Researcher: The target is a putative type IV pilus assembly PilZ protein from Desulfobacterales, possibly a single domain of it.

Target sequence: MRPDERRKYPRIKTDNLMSYACTDDTGQELNQGIGTALDISQGGLLLESHSPIEAKKILLTFIDPDNEFFEINGEIAYCKEIKTGMFQTGIRFSENNKNIRKAIVSIVKTYNVQKQSEK

Starting minibinder, 77 residues: MEDIRKELEEIAEEAKSKEELEDNVMDYIDELELEEKDKAKVRRVLRGFMPKLEQEGIKGMEEMIDFLEKLIKRLNQ

This is the structural model for those sequences.
């Protein structure tokens, strides 16, 4: 896949629901919502939502079918409206979040097993 | 109450509006034996789902119930 050729980690297509909460520089909570992760990797994810996300920092919550619930801190790289009322937000994960690596490895393994056992 | 999914499904069946649904789920969350920081997490997720329910109807409701059930179960551990 040409768009992710410059990445160190593969992006896995997904449709996992993500709960998100945005904060400003002072840590004050600005808003929250639900989006769908369109892909995910160890370095970040692409979130689709029905509202613009105008913040620097975002806390993502999701539940892995095989693992427990995860909270992931990230930074918003960009947010763009792809059509009326639909937004896609690029999110970079924090470099030092070891729990992100565990969660993503588990999701990657789950996706590969599902694709391999597809009937 | 161990059957979180059943309680949420009953609230959804009885609610006559999205506002009533949100209010009744908030009341349910308030009665859970969770710390306030954990109830705040559940409330945040519920509020985030409300616009999605308007856009997706029954499918959004099923997604909300599933997410909330799993979250509450994990927070009780």
């Amino acid at each position: 896949m040409r768009p992710d050729e410059r990445r160190k980690y593969p992006r896995i297509k997904t449709d996992n629901l993500m709960s998100y909460a945005c904060t400003d520089d002072t840590g004050q909570e600005l808003n929250q919502g639900i989006g769908t992760a369109l892909d995910i990797s160890q370095g970040g994810l692409l979130l689709e939502s029905h509202s613009p996300i105008e913040a620097k920092k975002i806390l993502l919550t999701f539940i892995d079918p095989d693992n427990e619930f995860f909270e992931i801190n990230g930074e918003i790289a960009y947010c763009k409206e792809i059509k009326t009322g639909m937004f896609q937000t690029g999110i970079r994960f924090s470099e030092n979040n070891k729990n992100i690596r565990k969660a993503i490895v588990s999701i990657v393994k789950t996706y590969n097993v599902q694709k391999q056992s597809e009937k | 109450m161990e059957d979180i999914r059943k309680e949420l499904e009953e609230i959804a069946e009885e609610a006559k509006s999205k506002e009533e649904l949100e209010d009744n789920v908030m009341d349910y969350i308030d009665e859970l034996e969770l710390e306030e920081k954990d109830k705040a997490k559940v409330r945040r997720v519920l509020r985030g789902f409300m616009p999605k329910l308007e856009q997706e109807g029954i499918k959004g409701m099923e997604e909300m119930i599933d997410f909330l059930e799993k979250l509450i179960k994990r927070l009780n551990q």

What is the site like?

Modeller: It lies mostly on strands, where the target's hydrophobic L17, I34, I63 and F69 sit alongside polar residues such as Q32, N67, E68 and E71, with H50 in a loop. The binder faces it with helices 3 and 4. All structures and binding effects here are computed, and none has been checked by experiment.

Researcher: In binder helix 4, R74 rests against target N67 and hydrogen-bonds to its backbone. What does the swap R74K do?

Modeller: It is predicted to be neutral, so the starting design stays. Lysine lies against target E68 and F69 and forms a salt bridge with E68, which may make up for the lost hydrogen bond.

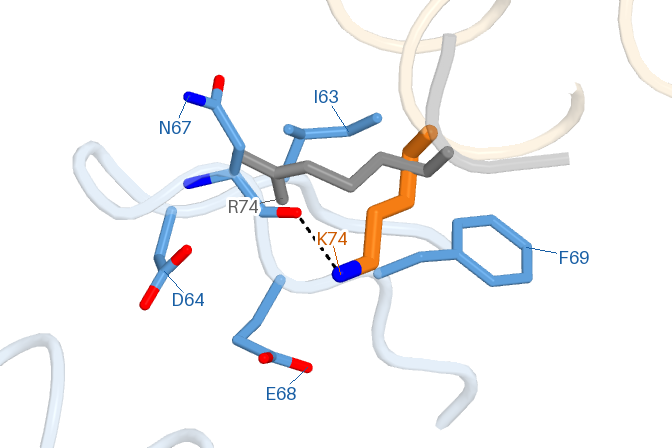
R74K near target N67, E68 and F69, with the old side chain gray, the new one orange and target residues blue. These views use one predicted model apiece and draw its polar contacts as dashes; the description keeps to bonds found in a majority of the models.

Researcher: Binder R44, in helix 3, only grazes target A21, E29 and Q32. How does R44L fare?

Modeller: The candidate ranks lower. It has no reliable placement on the target, so its contacts are unknown. Arginine's charge or reach may matter beside these mostly polar residues, even with little direct contact.

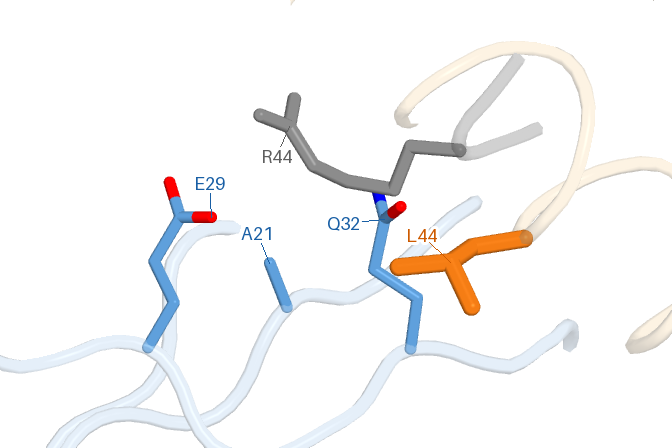
R44L beside target A21, E29 and Q32.

Researcher: And R44Y, replacing the same lightly touching arginine with an aromatic ring?

Modeller: That also scores below the starting design, again with an uncertain binding geometry. Tyrosine is large and can hydrogen-bond, but like leucine it is uncharged, which suggests the positive charge is useful. R44 stays.

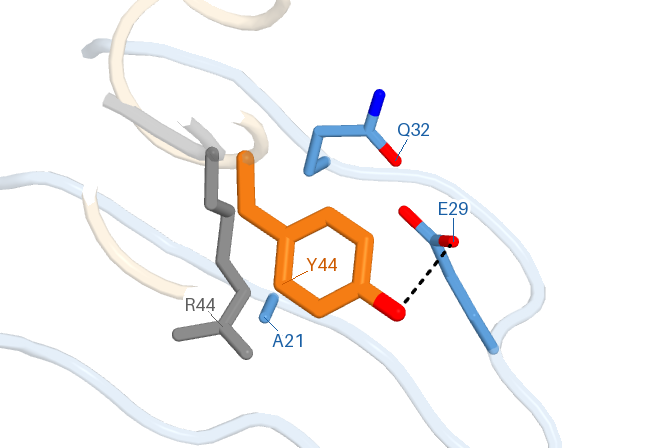
R44Y beside target A21, E29 and Q32.

Researcher: F67 in binder helix 4 sits against target L17 and I63. What happens with F67N?

Modeller: Computed binding goes down sharply, and no dependable complex emerges. A small polar amide probably cannot cover those hydrophobic side chains as a phenyl ring does.

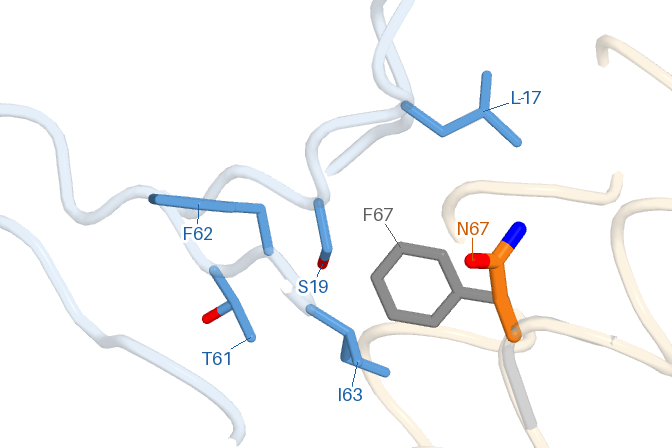
F67N laid onto the earlier design's pose, near target L17, T61 and I63.

Researcher: L46 in binder helix 3 has no lasting contact with the target. What about L46A?

Modeller: It ranks higher and becomes the best design so far. Alanine makes no lasting contact either, but binder R74 gains a salt bridge with target E68. The smaller side chain may let the helices settle differently, though the contacts don't establish a cause.

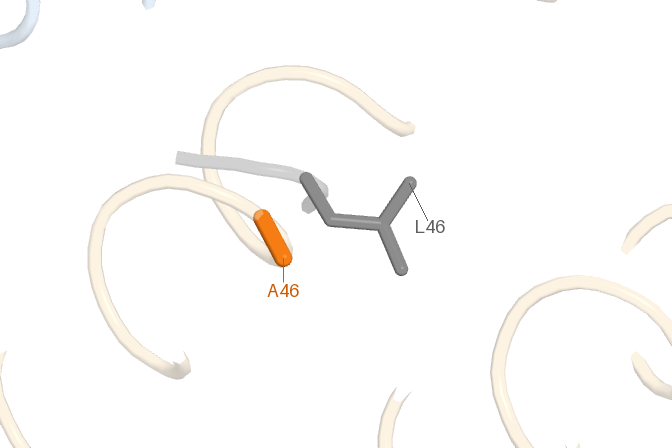
L46A, with no target residue close enough to be drawn.

Researcher: With L46A in place, take K70R. This helix 4 lysine leans on target I63.

Modeller: The candidate ranks about level, and the swap is not kept. Arginine still meets target I63 and adds hydrogen bonds to N67 and the backbone of D64. Such bonds replace ones to water, so their net benefit may be small.

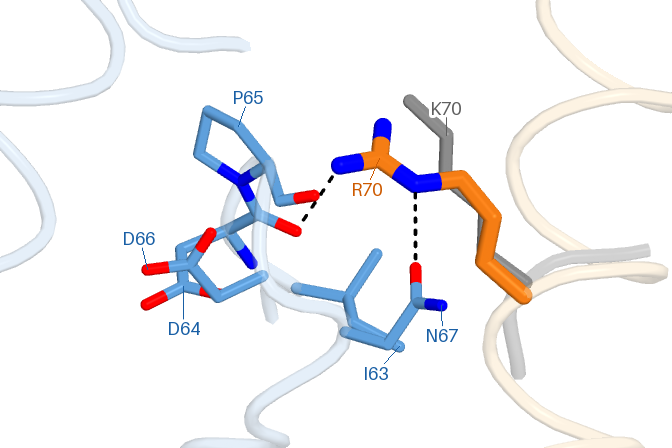
K70R alongside target I63, D64 and N67.

Researcher: What about V45S+F49Q+L71I? In helix 3, V45 touches target S19 and F49 covers target L17 and I34. In helix 4, L71 meets target I63 and F69.

Modeller: This comes out far behind in the prediction, with no trustworthy docked arrangement. Two hydrophobic side chains turn polar, and isoleucine brings branching next to the backbone, which helices like less. Lost hydrophobic packing is a plausible cause, but this candidate cannot separate the swaps.

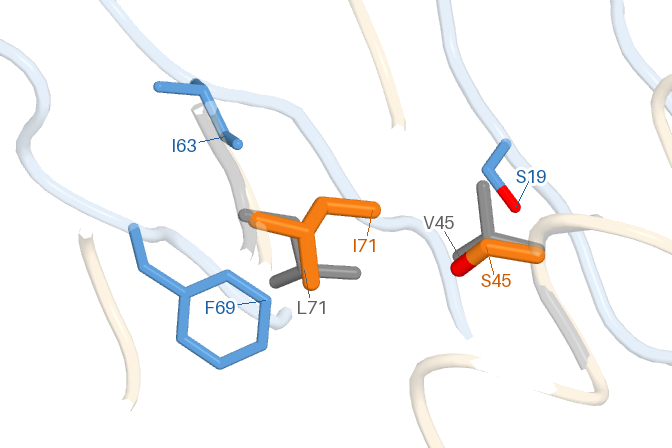
L71I and V45S laid onto the earlier design's pose, with target S19, I63 and F69.

Researcher: Binder K52, in helix 3, lies against target I34. How does K52Y compare?

Modeller: Computed binding goes up, and K52Y joins L46A in the best design so far. Tyrosine reaches both target L17 and I34, while binder K70 gains contact with target N67. The broad ring probably covers this hydrophobic patch better than lysine's flexible chain.

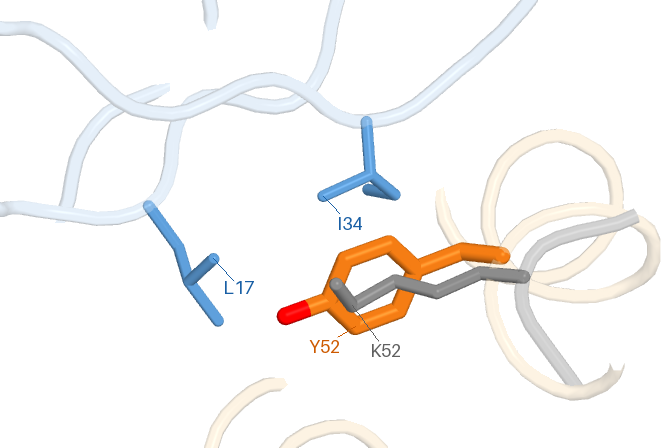
K52Y with target L17 and I34.

Researcher: E63 in binder helix 4 also touches target L17. What does E63Y do?

Modeller: It is predicted to be deleterious and is dropped. Tyrosine keeps the contact with target L17, and binder F67 gains one with target F62, so the contacts don't explain the decline. A hydrophobic neighbour is no guarantee that an aromatic swap helps.

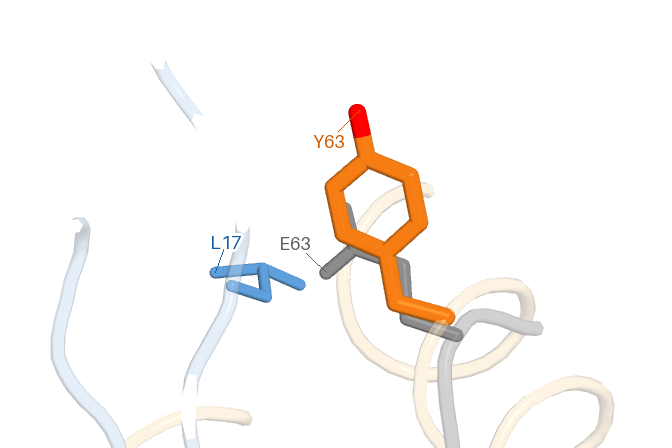
E63Y next to target L17.

Researcher: Consider K41H+G48L+R74Q. In helix 3, K41 forms a salt bridge with target E71, and G48 skims target Q32, G33 and I34. In helix 4, R74 now lies against target E68 and F69, pairing its charge with E68.

Modeller: The candidate scores far below the best design so far, and its position on the target is unresolved. The swaps replace the positive partners of both salt bridges, and leucine may crowd a spot where glycine allows close approach. Any of these could be responsible.

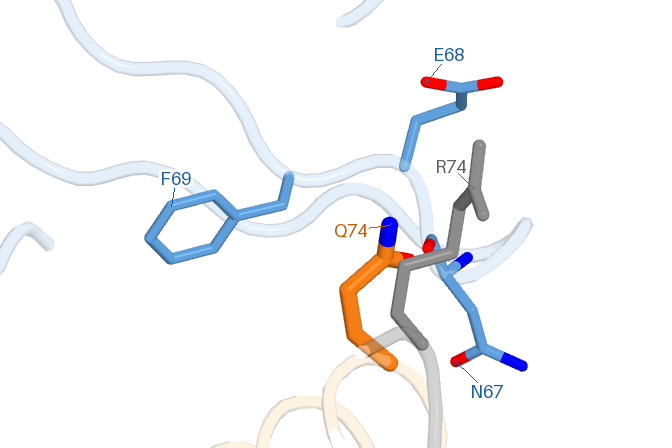
R74Q with target N67, E68 and F69.

Researcher: What about R74K alone in this background, where the arginine already touches target F69 and bridges to E68?

Modeller: Computed binding is essentially unchanged, so R74 stays. Lysine preserves the salt bridge and touches target N67, E68 and F69. As in the starting design, either long, positive side chain seems to serve.

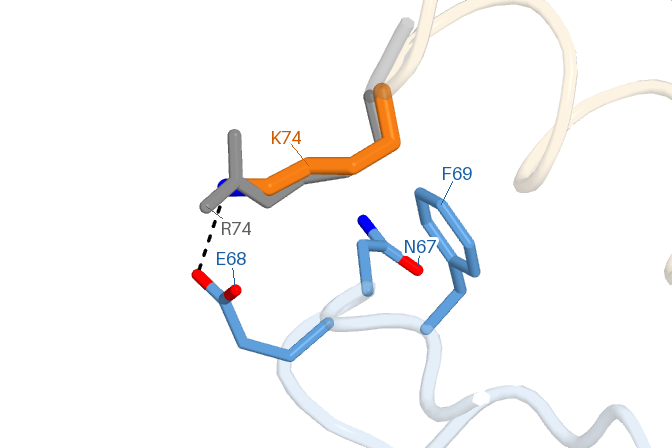
R74K with target N67, E68 and F69.

Researcher: Binder L71, in helix 4, now rests on target F69. How does L71Q rank?

Modeller: Lower, so leucine remains. Glutamine still reaches target F69, but its polar amide is probably a poorer partner for an aromatic ring. A contact can survive while its chemistry becomes less favourable.

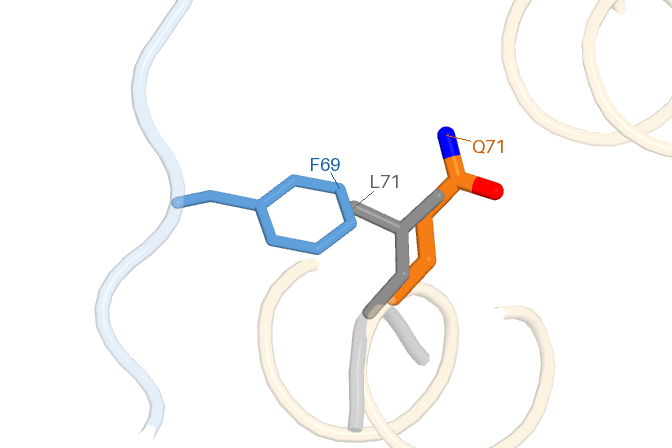
L71Q beside target F69.

Researcher: And F49L, at the helix 3 ring that covers target L17 and I34?

Modeller: It is predicted to be strongly deleterious, leaving no convincing bound pose. Leucine is still hydrophobic, so the ring's size or flat shape probably matters. This makes F49Q a suspect in the earlier combination, without clearing its companions.

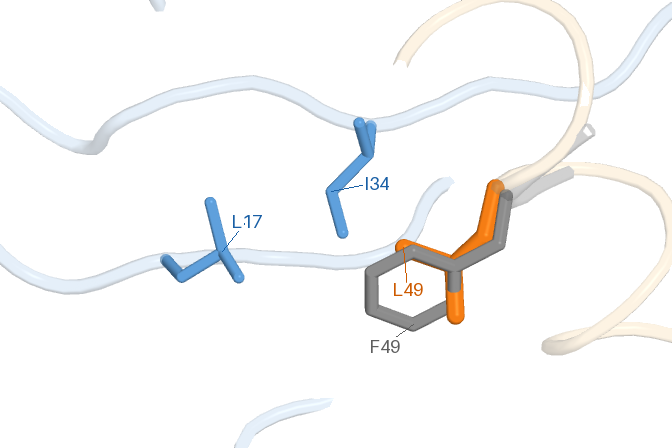
F49L with target L17 and I34.

Researcher: What happens with Q55H+K70R+L75F? Q55 in helix 3 touches target H50. In helix 4, K70 contacts target I63 and N67, hydrogen-bonding to the latter, and L75 meets target F69.

Modeller: The candidate comes out ahead in the prediction, and all three swaps enter the best design so far. H55 stays against target H50 and F75 against target F69. R70 touches target I63 and N67, with its hydrogen bond now going to the backbone of D64. Binder R44 also gains a hydrogen bond to target T61. Pairing rings with rings may improve the packing, but no single swap can take the credit. K70R alone is predicted to be neutral, though in an earlier background.

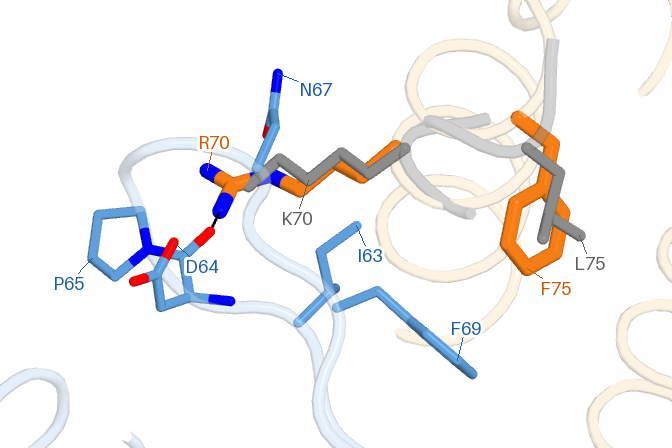
K70R and L75F near target I63, D64, N67 and F69.

Researcher: Y52 in binder helix 3 now sits against target I34 and H50. What does Y52M do?

Modeller: Computed binding goes down a long way, so tyrosine stays. Methionine holds on to target I34 but loses H50, and binder E56 also loses its hydrogen bond to that histidine. With both lysine and methionine ranking below tyrosine, a rigid ring seems to fit here better than a flexible chain.

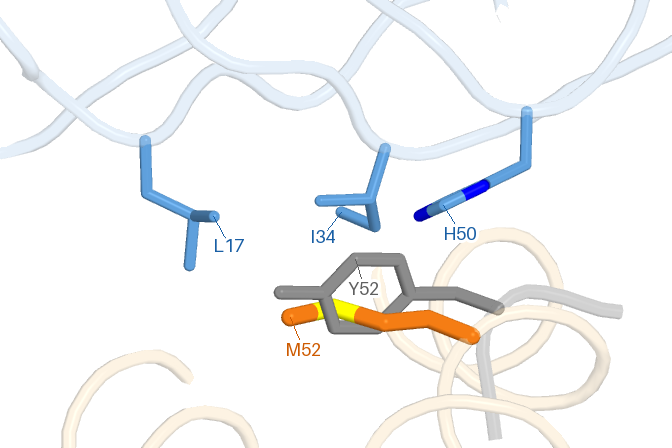
Y52M with target L17, I34 and H50.

Researcher: Back in helix 4, E63 still touches target L17. What about E63Q?

Modeller: It scores about the same and is not adopted. Glutamine keeps that contact, so the negative charge appears dispensable. Since tyrosine ranks lower here, size or shape may matter more.

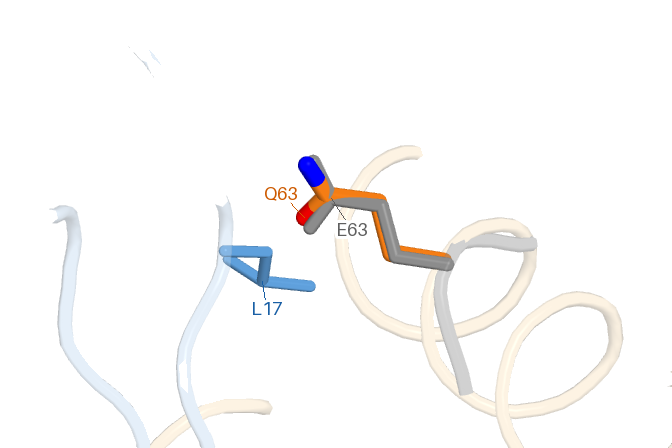
E63Q next to target L17.

Researcher: K18, in binder helix 2, makes no consistent target contact. How does K18V fare?

Modeller: It is predicted to be neutral, and lysine stays. Valine has no consistent contact either, as expected away from the binding face. Binder R74 picks up contact with target I63, without evident benefit.

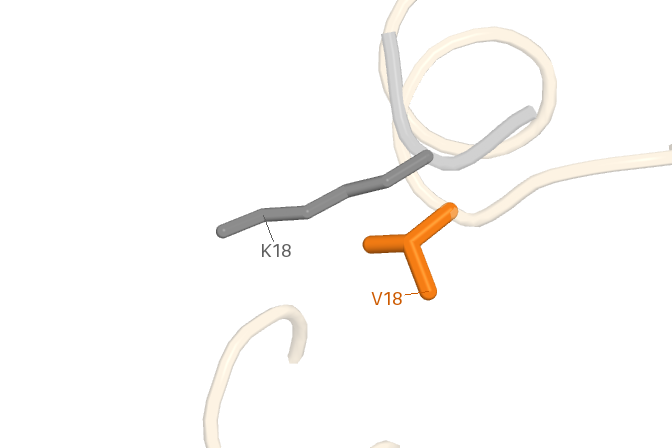
K18V, with no target residue near enough to be drawn.

Researcher: Which design is best overall?

Modeller: The one carrying L46A+K52Y+Q55H+K70R+L75F. It ranks far higher than the start, and its interface is predicted with confidence.

Final sequence: MEDIRKELEEIAEEAKSKEELEDNVMDYIDELELEEKDKAKVRRVARGFMPYLEHEGIKGMEEMIDFLERLIKRFNQ

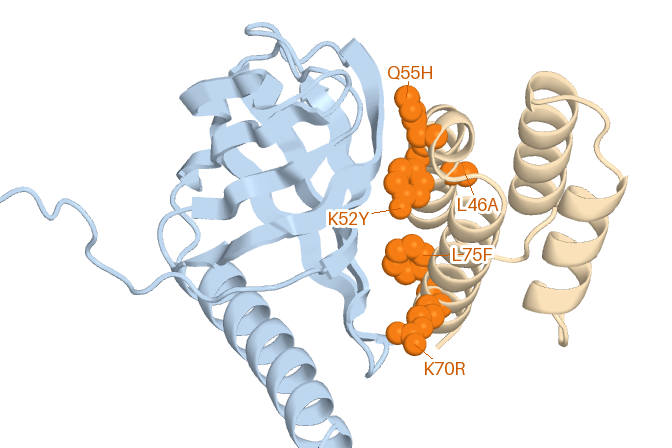
The whole final complex, with the target pale blue, the binder pale orange and side chains that differ from the start as orange spheres.

Researcher: What does this target want from a binder?

Modeller: The predictions favour aromatic side chains over its hydrophobic strands: binder F49 on target L17 and I34, binder Y52 on target I34 and H50, and binder F67 on target T61 and I63. Target F69 suits hydrophobic partners, here binder L71 and F75. The binder's F75, H55 and R70 are supported as an improvement only together. Off the contact surface, alanine is preferred to leucine at binder position 46.

Around that centre, the predictions favour long, positive side chains. Binder K41 and R44 form salt bridges with target E71, although K41 is never changed alone, and either arginine or lysine at binder position 74 can pair with target E68. Binder position 63 accepts glutamate or glutamine.

They argue against giving up the rings at binder positions 49, 52 and 67, making 71 polar, replacing R44 with leucine or tyrosine, or putting tyrosine at 63.